An arginine stands on a helix of our target, a PPM-type phosphatase domain-containing protein from Hypocreomycetidae, with an aspartate one turn away and an exposed strand edge alongside. A 63-residue minibinder is placed against this site. Every structure and binding effect here is computed, and none has been measured.

Target: MRFKGGSTASVALLSTPTPTPFWHPSAHATLMVAHVGDTRAILCDTSTGLATPGLANSRAFGDIESKRIGVSAEPEMTRLDMTPAQFSFLVLCSDGVSGTLSDQEIVDIVKEAKTPDQGARDVVNLATEISTNGDNATCLVVRLGGWERRSEGGLGSLGTKEVRDMRRAEALDPRRGKR

Starting binder: MFPFESREDMIEEYREEGFEVEEDPEFPNIYTARRPEDSLLKIILLFADDDSNPVVFAAVAKS

In silico complex, binder last:
Amino acid sequence: MRFKGGSTASVALLSTPTPTPFWHPSAHATLMVAHVGDTRAILCDTSTGLATPGLANSRAFGDIESKRIGVSAEPEMTRLDMTPAQFSFLVLCSDGVSGTLSDQEIVDIVKEAKTPDQGARDVVNLATEISTNGDNATCLVVRLGGWERRSEGGLGSLGTKEVRDMRRAEALDPRRGKR
Amino acid sequence: MFPFESREDMIEEYREEGFEVEEDPEFPNIYTARRPEDSLLKIILLFADDDSNPVVFAAVAKS
Repeated sequence: MRFKGGSTASVALLSTPTPTPFWHPSAHATLMVAHVGDTRAILCDTSTGLATPGLANSRAFGDIESKRIGVSAEPEMTRLDMTPAQFSFLVLCSDGVSGTLSDQEIVDIVKEAKTPDQGARDVVNLATEISTNGDNATCLVVRLGGWERRSEGGLGSLGTKEVRDMRRAEALDPRRGKR
Repeated sequence: MFPFESREDMIEEYREEGFEVEEDPEFPNIYTARRPEDSLLKIILLFADDDSNPVVFAAVAKS
């Protein structure tokens, strides 16, 4: 399965070693992200409820210039292997979202939503309500094996809720929040 | 809220909200939702074949 975001063709691929769908709670899956330009990939860790950047680990071998690639000659793919239900969902979003909302705010909104589409709509709605520059906003939410448990980790959606509510109220207040 | 969250139930909810929902002509299980009064909003839905897990993927864009 393949996703695109950002101003260049950023690609996220999800594959499974068996015919089990990647959103099934028992599925092992591999996430590969290439060319993450001005888009952002965020995972929600099922057990902690914390936002985890999708490929923020330091093992990105595509970063090797033409120098001694043989120093790390065991090229491990720029990828993330996911154990069953390790992550509850993946978010891909544009600058109009990530420049306005923090990773944890985005994840907490989706944890509140009943469905991936409602989560994506809620993220875009809040980002556009808070935004002062009118940038386009795009949000993609992908169901993963831990989806049904997305609200069980940490504080569930409550981790950033007070901050999100305050930011929304300030943005909508004609006397104080809007420029 | 429905006892079973089927694809058909979710599409009907979108239509009750005023969306025009159309299946993609080339890719089964993919639908596009748009509202005439909000031409800057576009929603793309990918449904699972399984009746109990209707939406696998959703993309929302607002210009």

The binder's fourth strand pairs with the target's strand through backbone hydrogen bonds, while its first helix and third strand face target D117 and R121. Mutations are always in the binder, and each mutant is compared with the parent, the best design up to that point.

Problem: Is the A48→L/F57→M mutant predicted to bind the target more tightly than the parent?

Solution: No, predicted binding is much weaker. On the third strand, L48 meets target W23 just as alanine does. On the fourth, M57 keeps phenylalanine's contact with target V142 but trades L140 for M1. Crowding at W23 is plausible, but we cannot divide the blame between the mutations.

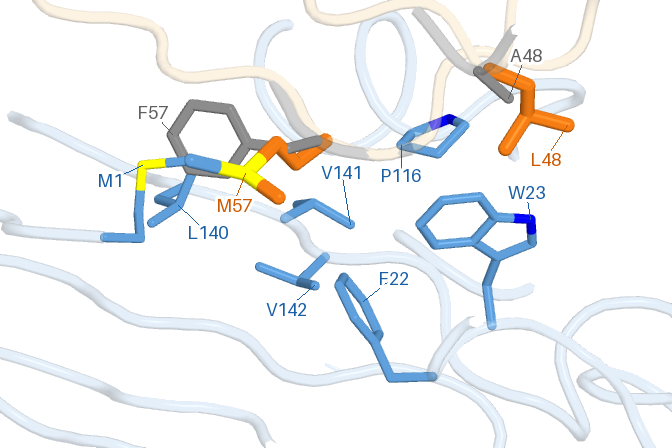
A48→L/F57→M near target M1, W23, L140 and V142, with old side chains gray, new ones orange and target residues blue. Each close-up shows one of several predicted models, with close polar atoms joined by dashes; the discussion ignores those that don't recur across predictions.

Problem: True or false: E5→T strengthens predicted binding.

Solution: False; it is essentially unchanged, and the parent stays. This loop glutamate only grazes target T115, and threonine makes no lasting contact, so there seems little to lose.

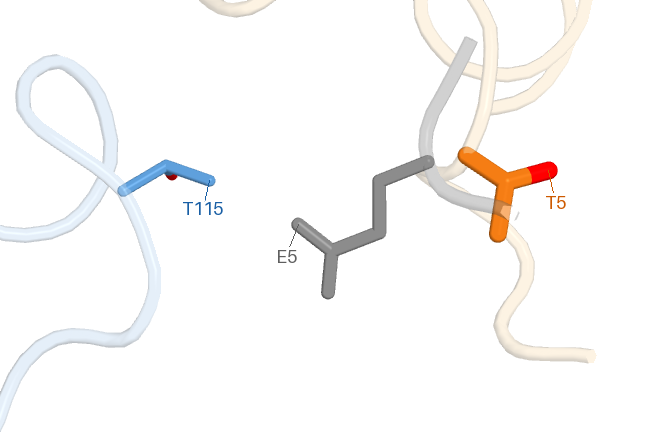
E5→T beside target T115.

Problem: Does E17→V compromise binding in the model?

Solution: Yes, modelled binding is compromised. E17, on the first helix, forms a salt bridge with target R121. Valine is short and uncharged and loses touch with the target, suggesting that the charge pair is useful.

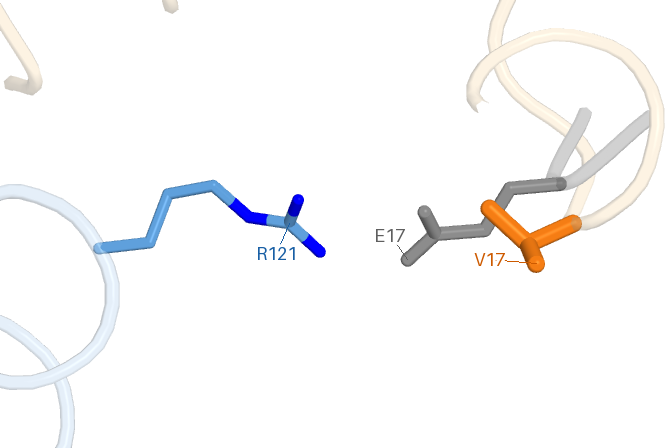
E17→V beside target R121.

Problem: Is Y14→D expected to weaken the interaction?

Solution: Yes, the predicted interaction weakens greatly. From the first helix, Y14 hydrogen-bonds to target D117 and rests against both D117 and R121. The mutant cannot be placed reliably, but aspartate would remove the ring and bring a negative charge toward D117, probably a double penalty.

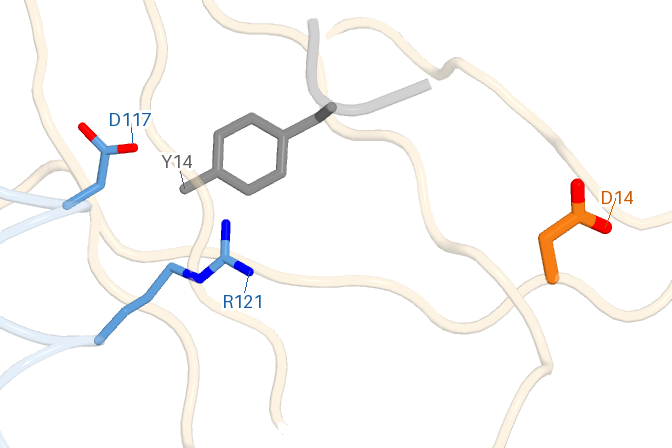
Y14→D, laid onto the parent's pose, with target D117 and R121.

Problem: Would you expect A58→M to improve or spoil binding?

Solution: It is predicted to spoil it badly. A58, in the paired strand, sits against target D117 and shares a backbone hydrogen bond with V141. Methionine loses both and meets target T138 and L140 as the whole binder shifts. Apparently the long side chain has no room in the original arrangement.

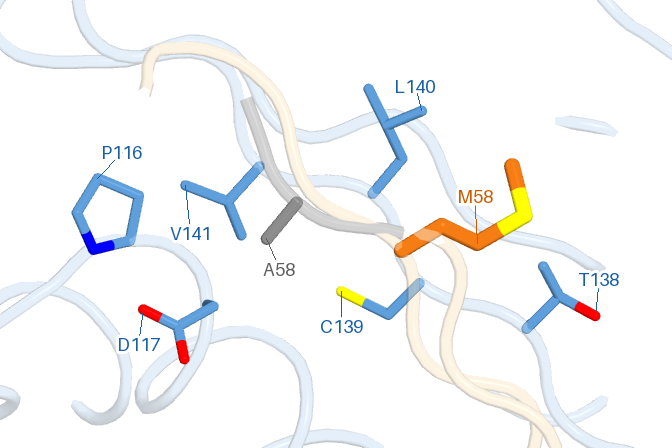
A58→M with target D117, T138, L140 and V141.

Problem: Does the A58→V mutant bind more tightly than the parent in the prediction?

Solution: No, computed binding is weaker. Valine preserves alanine's contacts with target D117 and V141 and also touches P116. It ordinarily suits a strand, but here the added contact may reflect crowding.

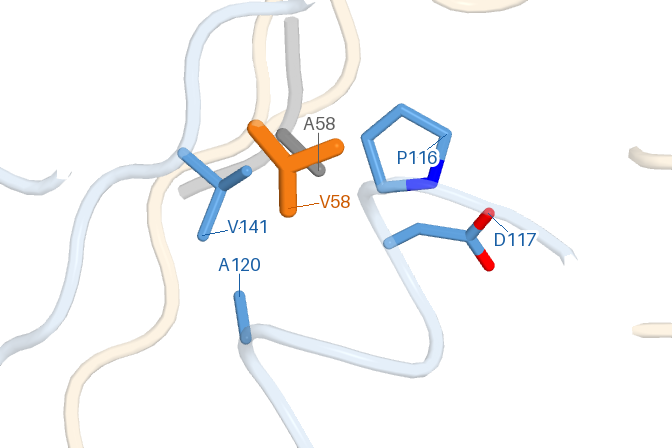
A58→V with target P116, D117 and V141.

Problem: True or false: I43→L tightens the modelled complex.

Solution: False; predicted binding gets weaker. Both isomers lie against target R121 from the third strand, and binder K62 even gains contact with target V124. The contacts do not explain the loss, though isoleucine's greater preference for strands may matter.

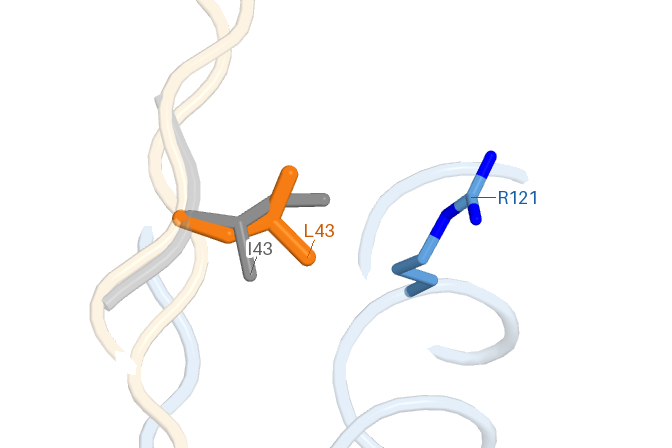
I43→L beside target R121.

Problem: Can you tell me whether A59→H compromises predicted binding?

Solution: It doesn't; it strengthens it, and this mutant becomes the parent. Like alanine, H59 contacts target L140 from the paired strand, and binder A61 now meets target T138. The ring may cover the leucine more fully and help seat this end of the strand.

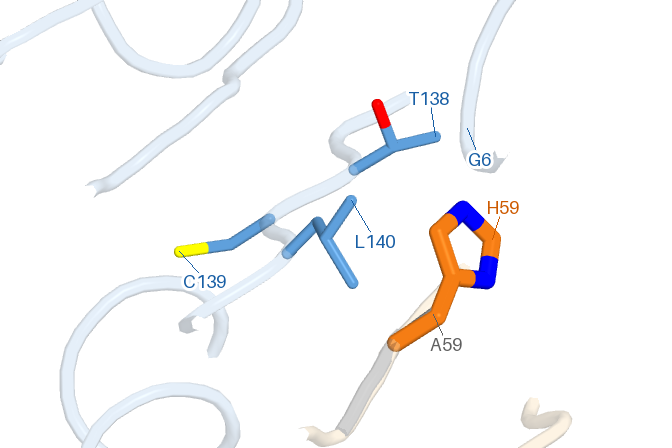
A59→H with target T138 and L140.

Problem: Does M10→Q weaken the computed interaction?

Solution: Yes, it is predicted to be far weaker. M10, on the first helix, leans against target T115. Glutamine instead hydrogen-bonds to target D117, while binder N53 loses its hydrogen bond to target R143. The new polar contact seems a poor exchange for methionine's nonpolar packing.

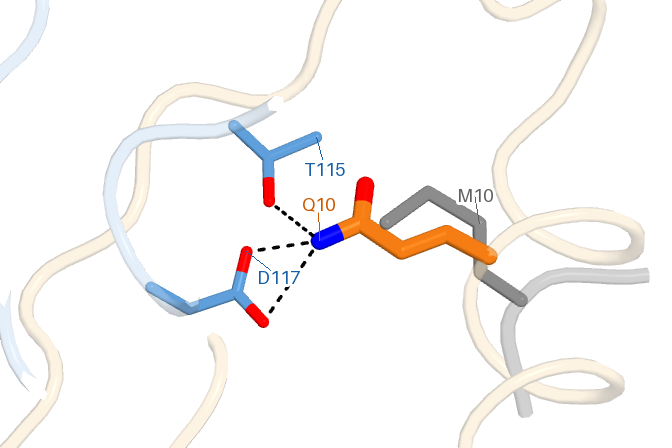
M10→Q with target T115 and D117.

Problem: Does A58→S tend to improve or spoil binding in the model?

Solution: It spoils modelled binding severely. Serine retains the contact with target D117 and the backbone bond to V141, although binder M10 parts from target T115. Small size is evidently not enough, perhaps because a hydroxyl is costly to shield from water in this tight space.

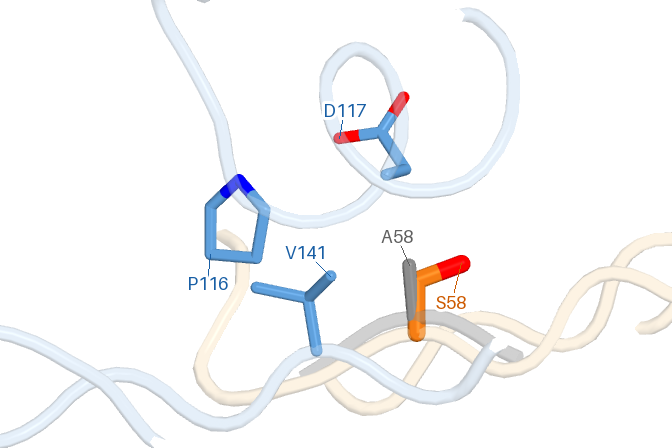
A58→S with target P116, D117 and V141.

Problem: Is the V60→I mutant expected to hold the target more tightly than the parent?

Solution: No, predicted binding is far weaker. V60 nestles against target A120, R121 and V124, and its backbone bonds to C139. Isoleucine gives all this up and merely brushes target A137 and T138, while binder N53 and A61 also lose contacts. One extra carbon appears to overfill the space.

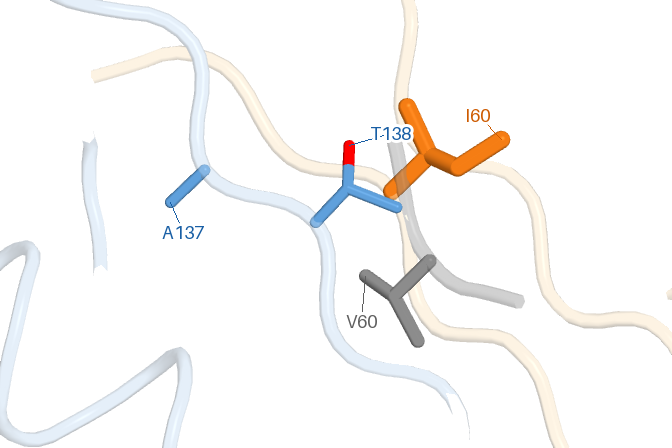
V60→I near target A137 and T138, with the parent binder laid onto the new pose.

Problem: True or false: K62→R is predicted to strengthen binding.

Solution: False; computed binding is about the same, so we keep lysine. At the end of the paired strand, either residue makes a backbone hydrogen bond with target A137. Arginine also reaches target T128, but the backbone probably does the useful work.

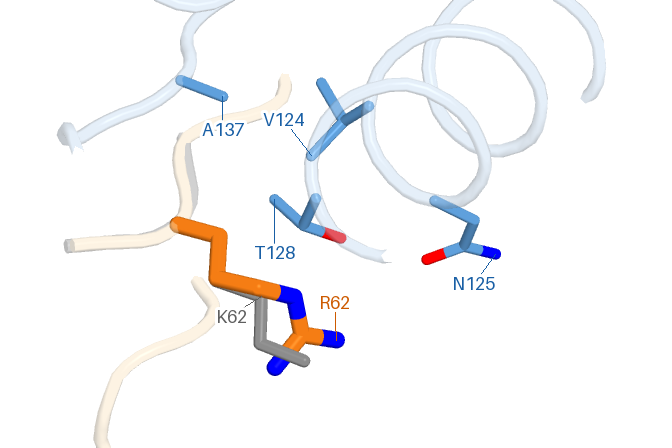
K62→R with target T128 and A137.

Problem: Would you say A48→V compromises predicted binding?

Solution: Yes, and heavily. Valine touches target W23 as alanine does, and binder F57 gains contact with target M1. Those contacts offer no clear cause, but a branched side chain may be too bulky beside the tryptophan, as leucine may be.

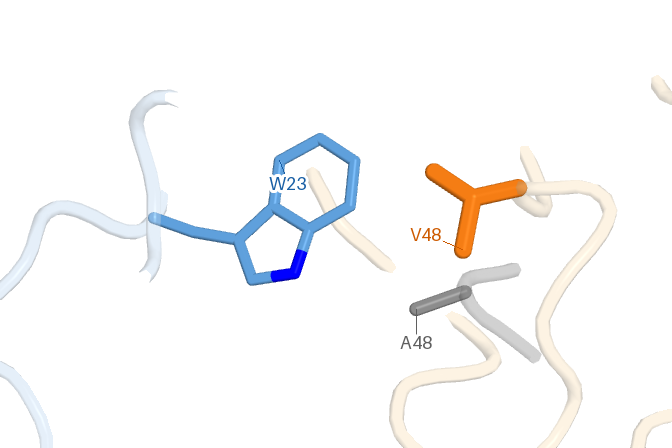
A48→V beside target W23.

Problem: Does F4→Y/F57→S weaken the modelled interaction?

Solution: No, the predicted interaction tightens, and both mutations pass into the parent. In the opening loop, F4 has no lasting target contact, whereas tyrosine skims target K114. In the paired strand, serine keeps the contact with target V142 but gives up L140. Tyrosine offers a hydrogen-bonding group and serine removes bulk, but neither is tested alone, so neither gets the credit.

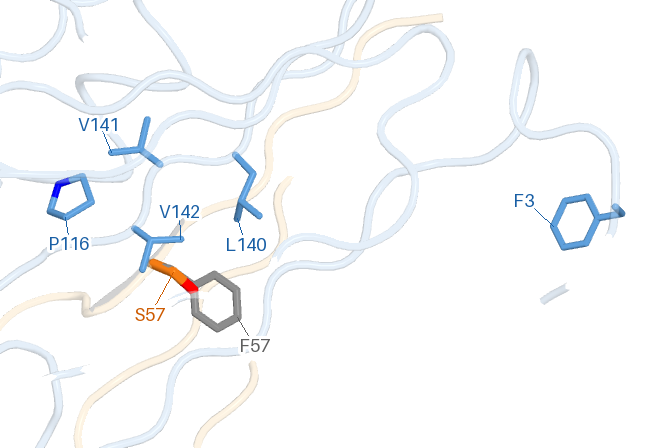
F57→S, from the F4→Y/F57→S mutant, with target F3, L140 and V142.

Problem: Should we expect A48→S to improve or spoil binding?

Solution: It improves predicted binding, and the parent takes it up. Serine stays against target W23. Nearby, binder D51 gains a salt bridge and V55 a backbone hydrogen bond, both with target R143, while binder S63 meets target N136. A small polar residue may settle the adjoining loop without crowding the tryptophan.

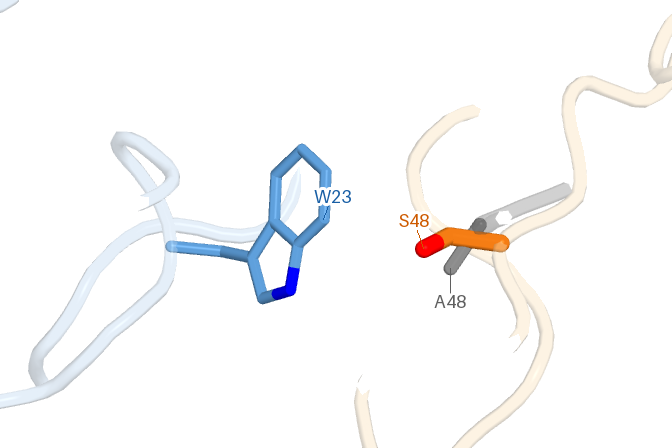
A48→S beside target W23.

Problem: Does the V60→T mutant bind more tightly than the parent, by prediction?

Solution: No, modelled binding is much weaker. Threonine keeps valine's contacts with target A120, R121, V124 and C139, though binder P3 and Y4 let go of target K114, and Y4 of W147. The shape is nearly the same, so the likely cost is a hydroxyl in nonpolar surroundings.

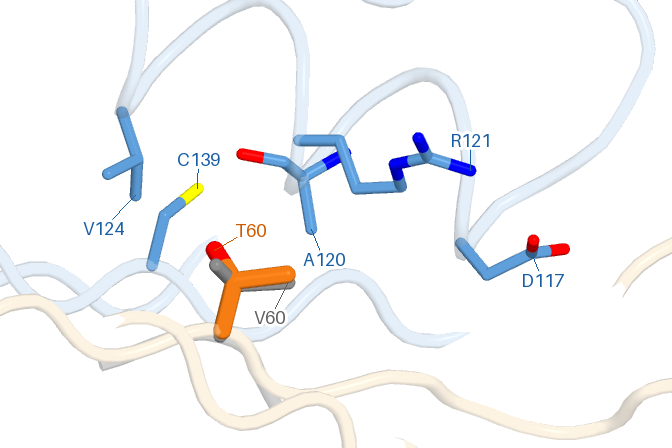
V60→T with target A120, R121, V124 and C139.

Problem: True or false: F19→R strengthens computed binding.

Solution: False; predicted binding gets far weaker. F19, in a loop after the first helix, lies against target R121, and an aromatic ring is a good partner for arginine. The mutant has no dependable placement. Presumably it both loses that packing and sets one positive charge against another.

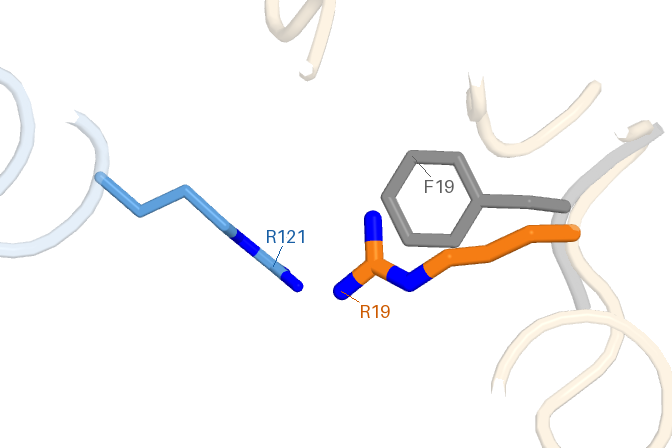
F19→R, laid onto the parent's pose, with target R121.

Problem: Does A58→L compromise binding in the prediction?

Solution: Yes, predicted binding suffers greatly. Leucine loses alanine's contact with target D117 and its backbone bond to V141, meeting L140 instead. The binder shifts, and its Y4 leaves target K114 and W147. As with methionine, excess bulk appears to disrupt the strand pairing.

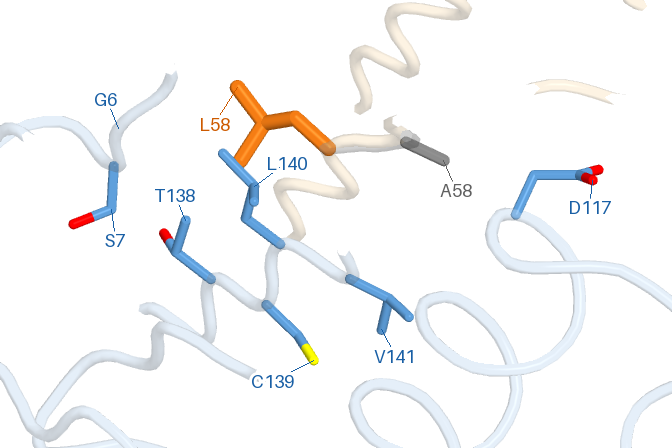
A58→L with target D117, L140 and V141.

The best design overall carries F4→Y/A48→S/F57→S/A59→H. Its interface is modelled with confidence, and it is predicted to bind far better than the starting binder.

Final binder: MFPYESREDMIEEYREEGFEVEEDPEFPNIYTARRPEDSLLKIILLFSDDDSNPVVSAHVAKS

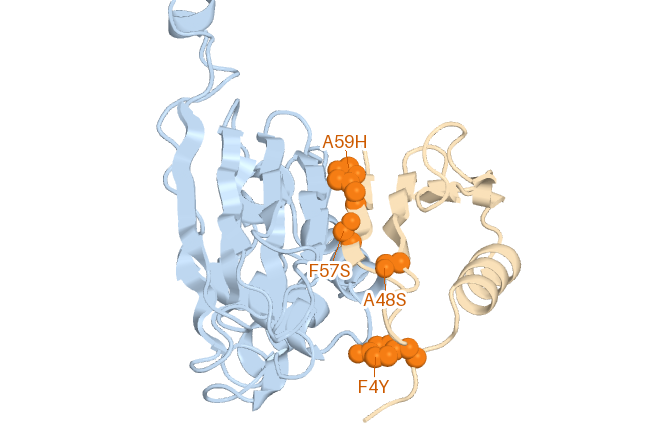
The final complex, with the target pale blue, the binder pale orange and side chains that differ from the start as orange spheres.

So what does this target want? The predictions favor a binder strand whose positions 56, 58, 60 and 62 pair by their backbone with target R143, V141, C139 and A137. Side chains facing the target's helix need a close, nonpolar fit: alanine at 58 and valine at 60, avoiding both extra bulk and hydroxyls. On the strand's other face, histidine is favored over alanine at 59, while 62 accepts lysine or arginine.

Around target D117 and R121, the predictions favor a hydrogen-bonding aromatic at binder 14, an acid at 17, an aromatic at 19 and isoleucine at 43, with methionine rather than glutamine nearby at 10. Avoid bringing like charges toward either target residue.

Beside target W23, binder 48 does best small, with serine favored and bulky hydrophobics best avoided, and the adjoining loop supplies an acid at 51 for target R143. Tyrosine at binder 4, which in the final model hydrogen-bonds to target W147 and E148, and serine at 57 are supported only as a pair. Throughout, a new contact alone is no promise of tighter predicted binding.